Biochemist: The target is an ASCH domain-containing protein from Roseateles.

Target sequence: MRTLSIRQPWAWLIAQGHKTIENRDWSTGYRGEFLIHAGAGIVQRDYREIAAHLDAELGILVPPFTDLDRVPRGGIVGVATLTGIVTESDDPFFQGPFGWKLANATPLHFIAAKGQLGWFDHPRPAALKEAA

Starting minibinder: DDDDDDDRSFSLQLFNFFLNIAFRRLKRGDITDPKDRREAKKLAKQARRNPEAFKKYLRIFKKYGGDDDPLVKILEKFWNRFFKGKR

Here is the predicted structure of the unmutated complex.
């Protein structure tokens, strides 16, 4: 199943439906479901700065950096659907140049996995076989 | 994990996130003069890649929000990391 590595808290924001645009400097013709992989590469200081401004500016409360049950890193954390790509948006999470529009985001129980740049494959989680 | 390009790319993503927060404040009407607001909207599109556009954008934002605004401080910090450190 197609999988994309995204750093926390962005992966959590997507899985919870708060963030419906993912930014990439590359485009894709793929449309459909993909697994959200939470990358390992964030330090606590940067996470705290992001969290403070999400609260102050958008009213979004993310879990504490140390809450490994809610914001785990280094594995699968959810599923979303890529529905379209835009190059302009008023969404506060849009940076561009390509905004990947996301829908139907759902958190999943954590599955430890190594991340990779770009699209990569991961076995379809058992929880999704019954939903699909 | 141990990718130096990934650290720089992530820091740039944070910078662009905070630029987007500033743009949201601009759109909610924090810049009351129509001329300043129009100029700030043009500069906001360029501020990510253009040092001089960023400085002008930030000057407008300081005029209405002040120098001690936490968002202004964080934007200047990332600016110094990406653009001003080239001496």
């Amino acid at each position: 199943m197609r999988t994309l590595s995204i750093r926390q808290p962005w992966a959590w924001l997507i899985a919870q439906g708060h963030k419906t645009i993912e930014n990439r400097d590359w485009s894709t013709g793929y449309r459909g479901e993909f697994l959200i992989h939470a990358g390992a590469g964030i330090v606590q200081r940067d996470y705290r700065e992001i969290a403070a401004h999400l609260d102050a500016e958008l009213g979004i409360l993310v879990p504490p950096f140390t809450d490994l049950d809610r914001v785990p890193r280094g594995g699968i954390v959810g599923v979303a659907t890529l529905t379209g790509i835009v190059t302009e948006s008023d969404d506060p999470f849009f940076q561009g140049p390509f905004g990947w529009k996301l829908a139907n985001a759902t958190p999943l129980h954590f599955i430890a996995a190594k991340g990779q740049l770009g699209w990569f494959d991961h076995p379809r989680p058992a929880a999704l076989k019954e939903a699909a | 994990d141990d990718d130096d390009d990934d650290d720089r790319s992530f820091s740039l993503q944070l910078f662009n996130f905070f630029l987007n927060i500033a743009f949201r404040r601009l759109k909610r009407g924090d810049i009351t003069d129509p001329k300043d607001r129009r100029e700030a909207k043009k500069l906001a599109k360029q501020a990510r890649r253009n040092p001089e556009a960023f400085k002008k954008y930030l000057r407008i934002f300081k005029k209405y929000g002040g120098d001690d605004d936490p968002l202004v401080k964080i934007l200047e910090k990332f600016w110094n990391r990406f653009f001003k450190g080239k001496r």

Structural biologist: Every structure and binding effect here is computed rather than measured.

Biochemist: In the first trial, does leucine in place of the binder's Phe17 weaken binding?

Structural biologist: Yes, it is predicted to. This trims a hydrophobic side chain in helix 1, but neither version docks reliably, so contacts can't explain the loss. The starting design remains the parent, the best so far.

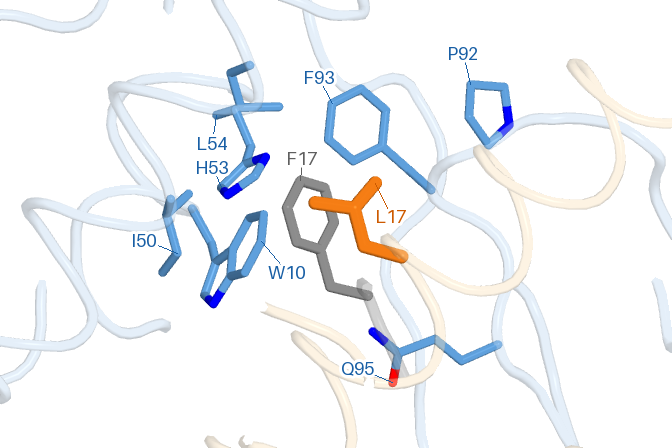
Leucine in place of Phe17 near target Trp10, Ile50 and Phe93, with the old side chain gray, the new one orange and target residues blue. Only one of the repeated predictions is pictured each time, with dashes for its possible hydrogen bonds; only those that persist from model to model count as bonds in the text.

Biochemist: Quick check on leucine in place of Phe17 plus tyrosine in place of Lys27, also in helix 1: gain, loss, or wash?

Structural biologist: A predicted loss. The binder still has no dependable placement, so I can't say what the tyrosine does.

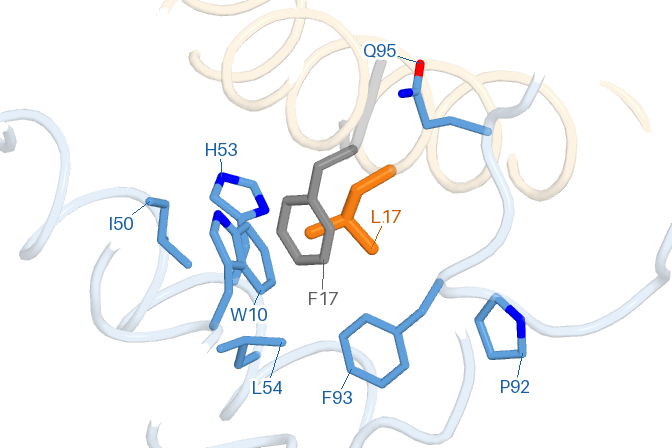
Leucine in place of Phe17, with target Trp10, Ile50 and Phe93.

Biochemist: Might glutamate in place of Phe17, with valine in place of the binder's loop residue Arg48, make a weaker binder?

Structural biologist: Yes, weaker in the prediction. One change adds a negative charge and the other removes a positive one, but the docking is too uncertain to blame either.

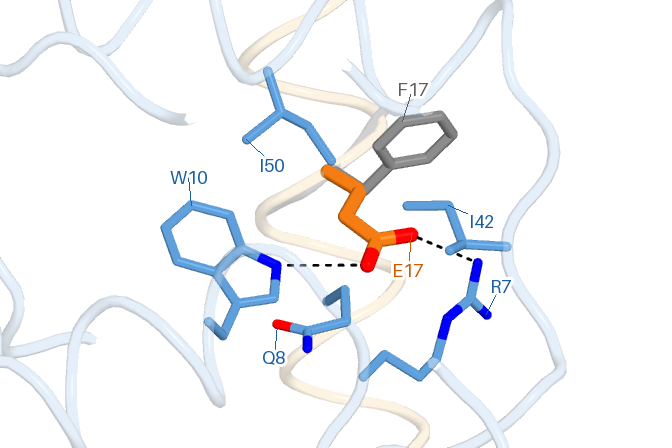
Glutamate in place of Phe17, with the old binder laid onto the new pose near target Arg7, Gln8 and Trp10.

Biochemist: Does alanine in place of Phe17 weaken binding?

Structural biologist: The prediction says it does. The ring shrinks to a methyl group, again without a trustworthy interface to interpret. The parent stands.

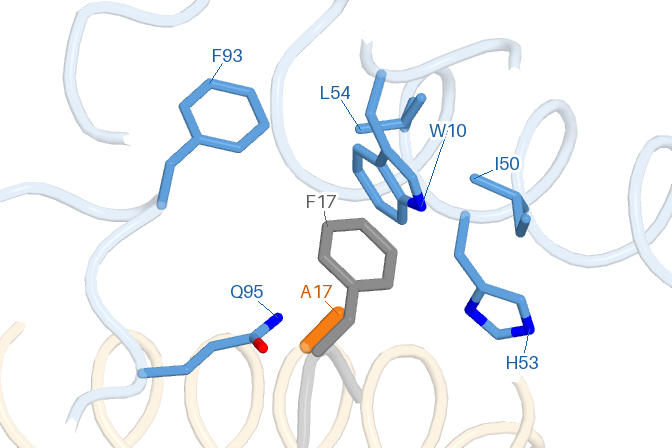
Alanine in place of Phe17, with target Trp10, Ile50 and Phe93.

Biochemist: Lysine in place of Asn16, together with leucine in place of Phe17: gain, loss, or wash?

Structural biologist: A predicted gain, and the pair becomes the parent. A credible pose emerges, with the binder's Lys16 lying against target Gln95 and its Leu17 against target Pro92 and Phe93. Leucine alone did worse, so lysine makes the difference in this background, perhaps because its longer chain reaches that target loop. Whether it needs the leucine is untested.

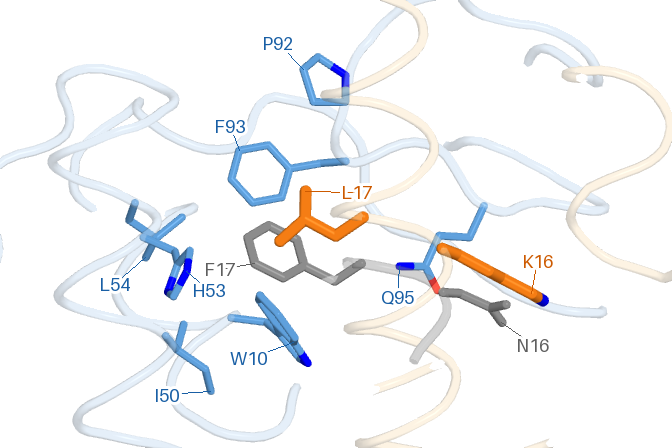
Lysine in place of Asn16 and leucine in place of Phe17, with target Pro92, Phe93 and Gln95.

Biochemist: I wonder whether serine in place of Ile74, in helix 4, makes this a weaker binder.

Structural biologist: Not weaker; it is predicted to be far stronger, and it carries forward. Isoleucine rested against target Glu49 and His53, while serine hydrogen-bonds to both and stays snug against the histidine. These polar groups probably prefer a hydroxyl to a hydrocarbon. The binder's Phe78 also reaches target Glu49, though its Leu17 leaves target Pro92.

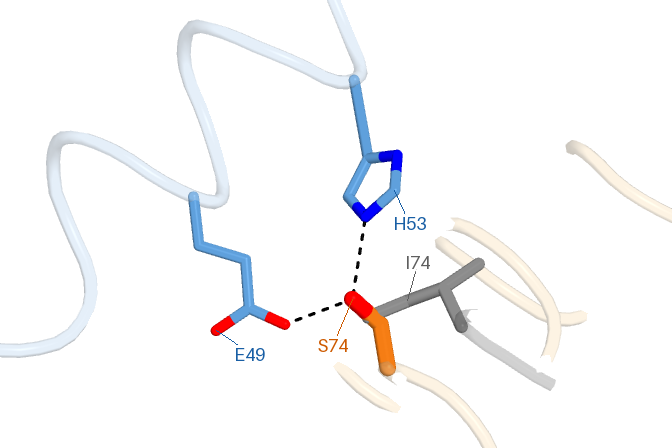
Serine in place of Ile74, with target Glu49 and His53.

Biochemist: Do valine in place of Leu14 and tyrosine in place of Phe78 weaken binding?

Structural biologist: No, they strengthen it in the model, and both join the parent. In helix 1, valine keeps leucine's contacts with target Asp46 and Ile50 but gives up Trp10. In helix 4, tyrosine still lies against target Asp46 and Glu49 and adds a hydrogen bond to Asp46.

Elsewhere, binder Asp7 gains a salt bridge to target Arg7 and touches Val43, binder Phe10 trades target Pro9 for Asp46, and binder Lys77 loses its salt bridge to Asp46. The new hydroxyl plausibly helps, but neither change is isolated.

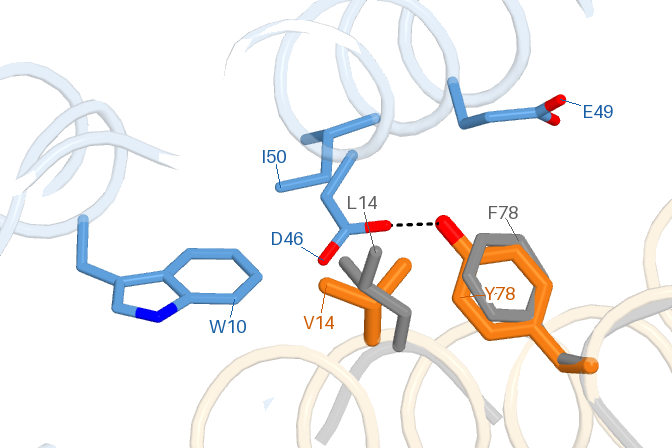
Valine in place of Leu14 and tyrosine in place of Phe78, with target Trp10, Asp46, Glu49 and Ile50.

Biochemist: Quick check on leucine in place of Ile21 with aspartate in place of Lys77: gain, loss, or wash?

Structural biologist: A computed wash, so neither is kept. Position 21, in helix 1, extends its contact from target Glu57 to His53 and Leu58. Position 77, in helix 4, swaps a salt bridge with target Glu49 for one with Arg45. The binder's Asp1 also reaches target Trp10, Lys19 and Glu22, with no net benefit.

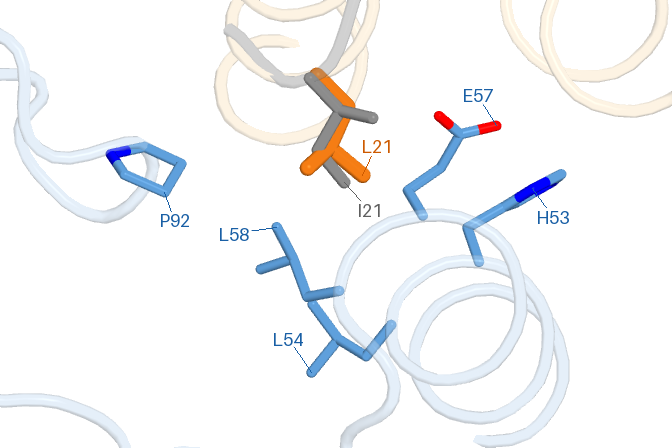
Leucine in place of Ile21, with target His53, Glu57 and Leu58.

Biochemist: Would arginine in place of Lys16 make a weaker binder?

Structural biologist: Not weaker, just equivalent in the prediction. Both long, positive side chains lie against target Gln95 and seem interchangeable here. Lysine stays.

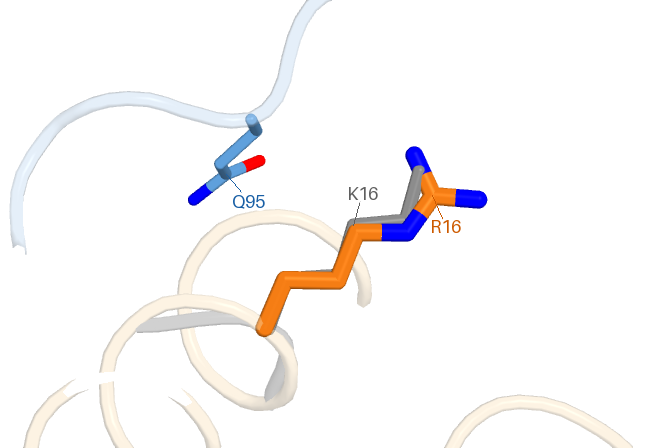
Arginine in place of Lys16, with target Gln95.

Biochemist: Does leucine in place of the binder's Arg8 weaken binding?

Structural biologist: No, predicted binding looks unaffected. Neither residue makes a lasting target contact from this spot in helix 1, which probably explains the tolerance. The parent is unchanged.

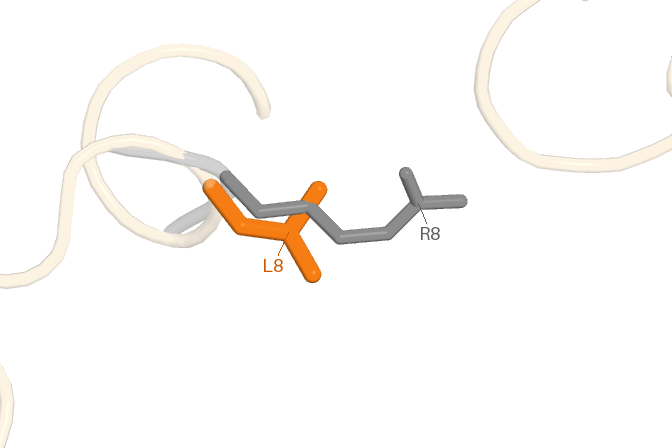
Leucine in place of Arg8, with no target residue close enough to draw.

Biochemist: Aspartate in place of Lys77 on its own: gain, loss, or wash?

Structural biologist: A wash, as modelled. The salt bridge to target Glu49 disappears, and this time aspartate finds no steady partner. That bridge appears dispensable, though the parent retains lysine.

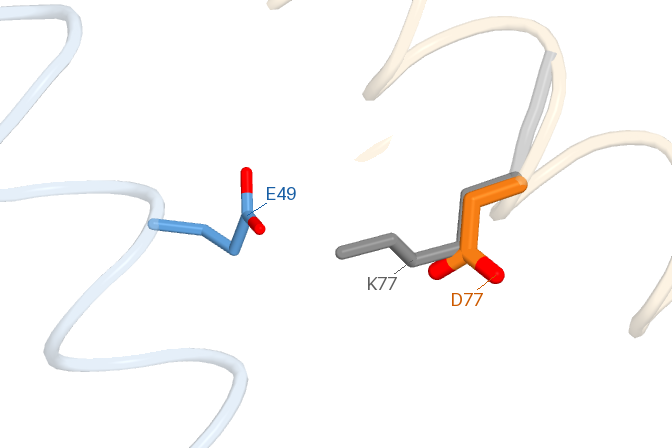
Aspartate in place of Lys77, with target Glu49.

Biochemist: Can you tell me whether valine in place of both Asp7 and Asn20, in helix 1, makes a weaker binder?

Structural biologist: Yes, a far weaker one by prediction. Position 7 loses target Arg7 and Val43. Position 20 still touches target Pro92, but valine's side chain cannot make asparagine's hydrogen bonds to the backbone of Pro92 and Phe94. Binder Ser11 also loses its hydrogen bond to target Asp46, and binder Lys27 its salt bridge to target Asp90. Lost polar pairing is a likely cause, though I can't apportion it.

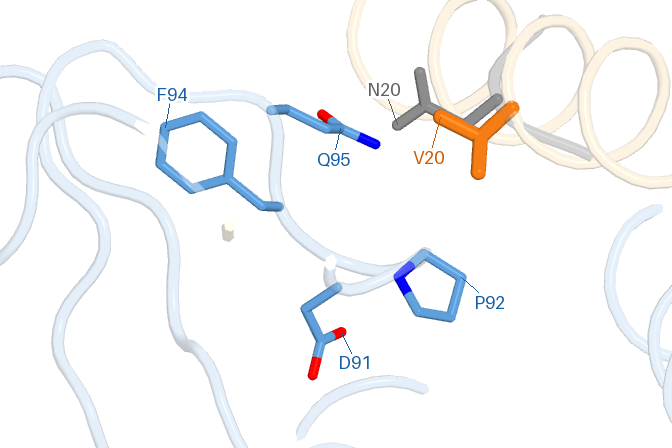
Valine in place of Asn20, with target Pro92, Phe94 and Gln95.

Biochemist: Does isoleucine in place of Gly29 weaken binding?

Structural biologist: Yes, in the model. Neither residue engages the target steadily, so contacts don't explain it. This binder loop may need a backbone shape that glycine adopts more easily.

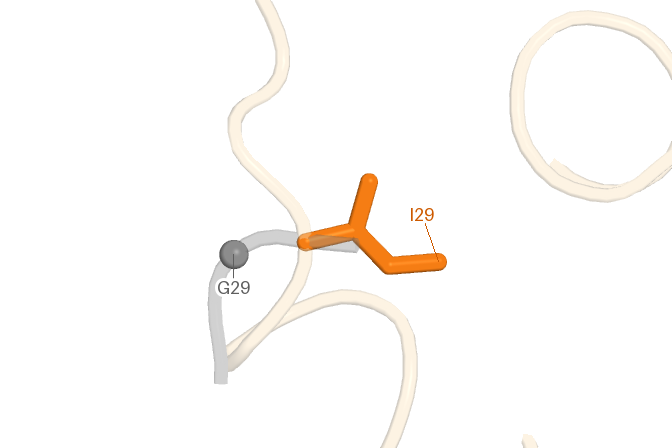
Isoleucine in place of Gly29, with no target residue close enough to draw.

Biochemist: Leucine in place of Ile21 by itself: gain, loss, or wash?

Structural biologist: A predicted wash. Leucine again adds target His53 and Leu58 to Glu57, and binder Leu17 reaches target Leu54. The extra contact brings no clear advantage, so isoleucine stays.

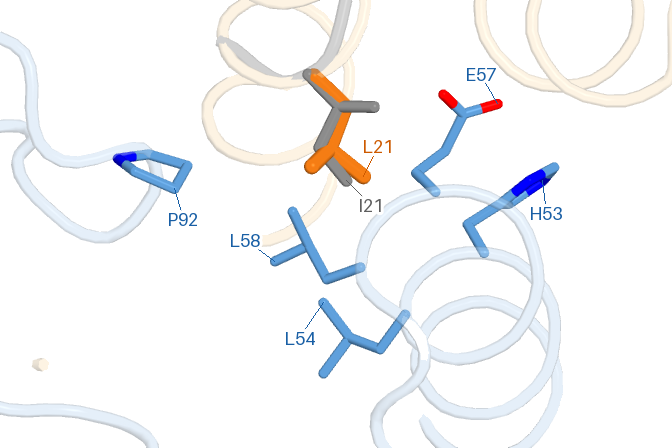
Leucine in place of Ile21, with target His53, Glu57 and Leu58.

Biochemist: I wonder whether glycine in place of Phe18 and histidine in place of Arg25 make a weaker binder.

Structural biologist: Yes, predicted to be much weaker, and the binder no longer docks convincingly. In the parent, Phe18 covers target Glu49, Ile50 and His53, while Arg25 forms a salt bridge with target Glu57. Glycine removes the ring and may loosen helix 1; histidine is shorter than arginine and mostly uncharged. Either could be responsible.

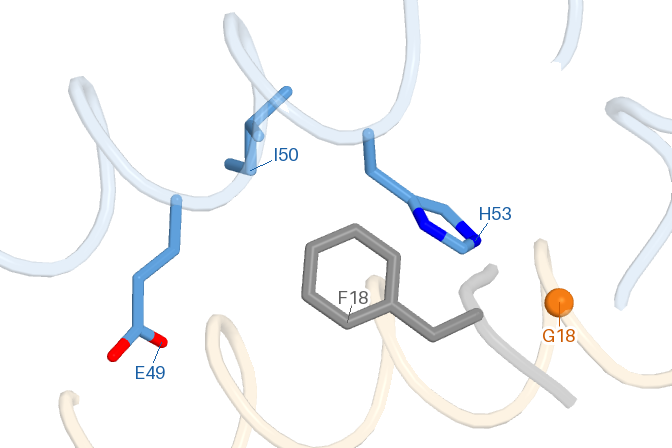
Glycine in place of Phe18, with target Glu49, Ile50 and His53.

Biochemist: Do tyrosine in place of Phe10 and asparagine in place of Ser11, both in helix 1, weaken binding?

Structural biologist: Yes, they are expected to. Phenylalanine nestles among target Arg7, Trp10, Val43, Asp46 and Ile50, whereas tyrosine keeps only Val43 and Asp46. Asparagine just grazes Asp46, losing serine's hydrogen bond. Binder Asp7 also lets go of target Arg7 and Val43, and binder Val14 of Asp46. Perhaps this patch has little room for larger side chains.

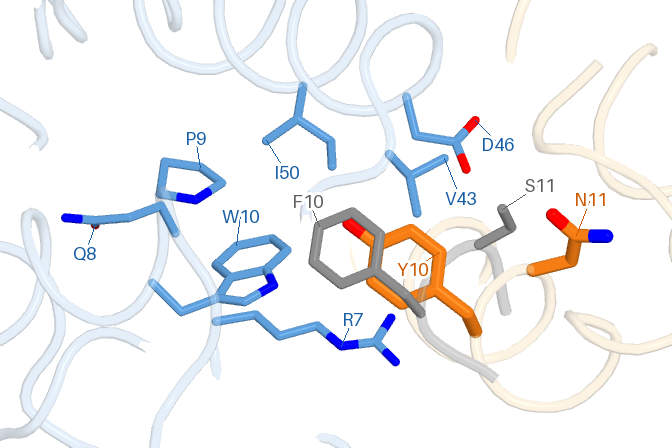
Tyrosine in place of Phe10 and asparagine in place of Ser11, with target Arg7, Trp10, Val43, Asp46 and Ile50.

Biochemist: Quick check on arginine in place of Lys16 with aspartate in place of Phe18: gain, loss, or wash?

Structural biologist: A large predicted loss. Arginine still meets target Gln95 and was harmless alone, which points to the aspartate. It hydrogen-bonds to target His53 but no longer covers Glu49 or Ile50, and a negative charge probably suits neither. Nearby contacts reshuffle too: binder Phe10 trades target Ile50 for Pro9, and binder Leu71 leaves His53.

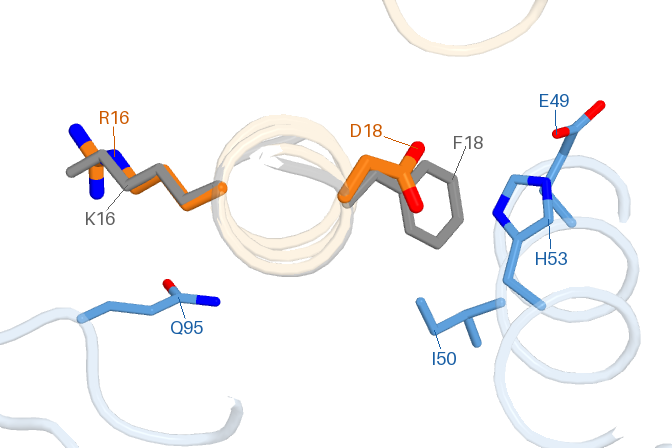
Arginine in place of Lys16 and aspartate in place of Phe18, with target Glu49, Ile50, His53 and Gln95.

Biochemist: Might leucine in place of Asp7, with asparagine in place of Gln13, make a weaker binder?

Structural biologist: No, about equivalent as computed, and the parent stands. Leucine only brushes target Arg7 and Val43, losing the salt bridge. The shorter asparagine, also in helix 1, still touches target Gln95 but loses the hydrogen bonds to it and to Trp10. Binder Leu17 regains target Pro92. The lost bonds seem expendable, hinting that Asn20 mattered more in the double-valine trial.

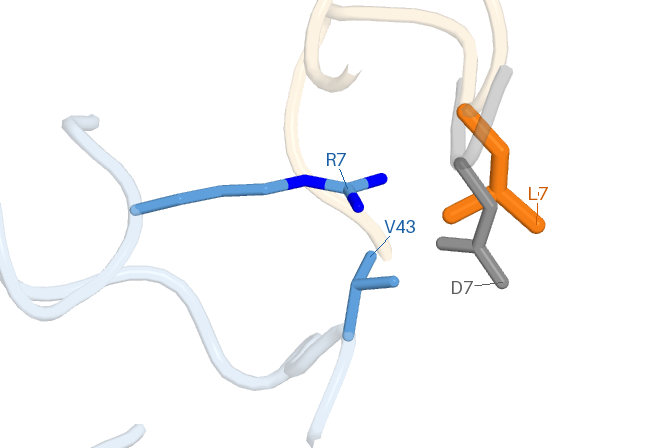
Leucine in place of Asp7, with target Arg7 and Val43.

Biochemist: Do tryptophan in place of Phe18 and leucine in place of Asn20 weaken binding?

Structural biologist: Yes, greatly, in the prediction. Tryptophan keeps the contacts with target Glu49, Ile50 and His53. Leucine loses the backbone hydrogen bonds to target Pro92 and Phe94 and shifts to Gln95, while binder Leu17 leaves target Phe93. I suspect the loss of asparagine, although tryptophan's bulk could contribute.

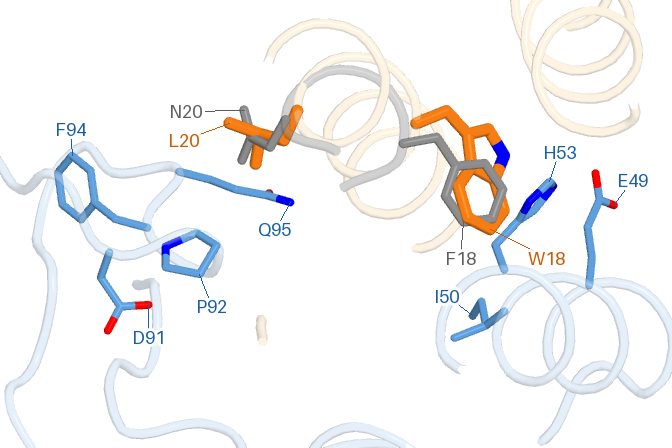
Tryptophan in place of Phe18 and leucine in place of Asn20, with target Glu49, Ile50, His53, Pro92 and Phe94.

Biochemist: Which design is best overall?

Structural biologist: The parent carrying Val14, Lys16, Leu17, Ser74 and Tyr78. It has a confidently modelled interface and is predicted to bind far better than the start.

Its sequence is: DDDDDDDRSFSLQVFKLFLNIAFRRLKRGDITDPKDRREAKKLAKQARRNPEAFKKYLRIFKKYGGDDDPLVKSLEKYWNRFFKGKR

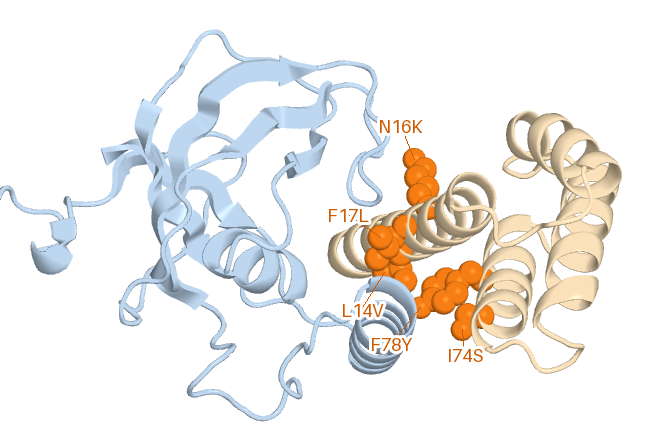
The whole final complex, with the target pale blue, the binder pale orange and side chains that differ from the start as orange spheres.

Biochemist: What does this target want from a binder?

Structural biologist: The predictions favor hydrophobic side chains along helix 1, bordered by well-placed polar groups. Binder Phe10, Val14 and Phe18 surround target Ile50, and binder Leu17 meets target Trp10 and Phe93. For the target's loop, they favor a long, positive residue at binder position 16 beside Gln95, and asparagine at 20 to bond with the backbone.

In helix 4, the clearest preference is for a small hydroxyl at 74, bonding to target Glu49 and His53. Target Asp46 takes hydrogen bonds from binder Ser11 and Tyr78, while binder Arg25 and Arg28 pair with target Glu57, though none of these is tested alone.

The predictions argue against glycine or aspartate at binder position 18, hydrophobic replacements at 20 and enlarging 10 and 11 together, all on evidence from paired changes, and against isoleucine at 29. Positions 8, 21 and 77 tolerate the changes tried, so an extra contact or salt bridge is not by itself a reason to expect tighter binding.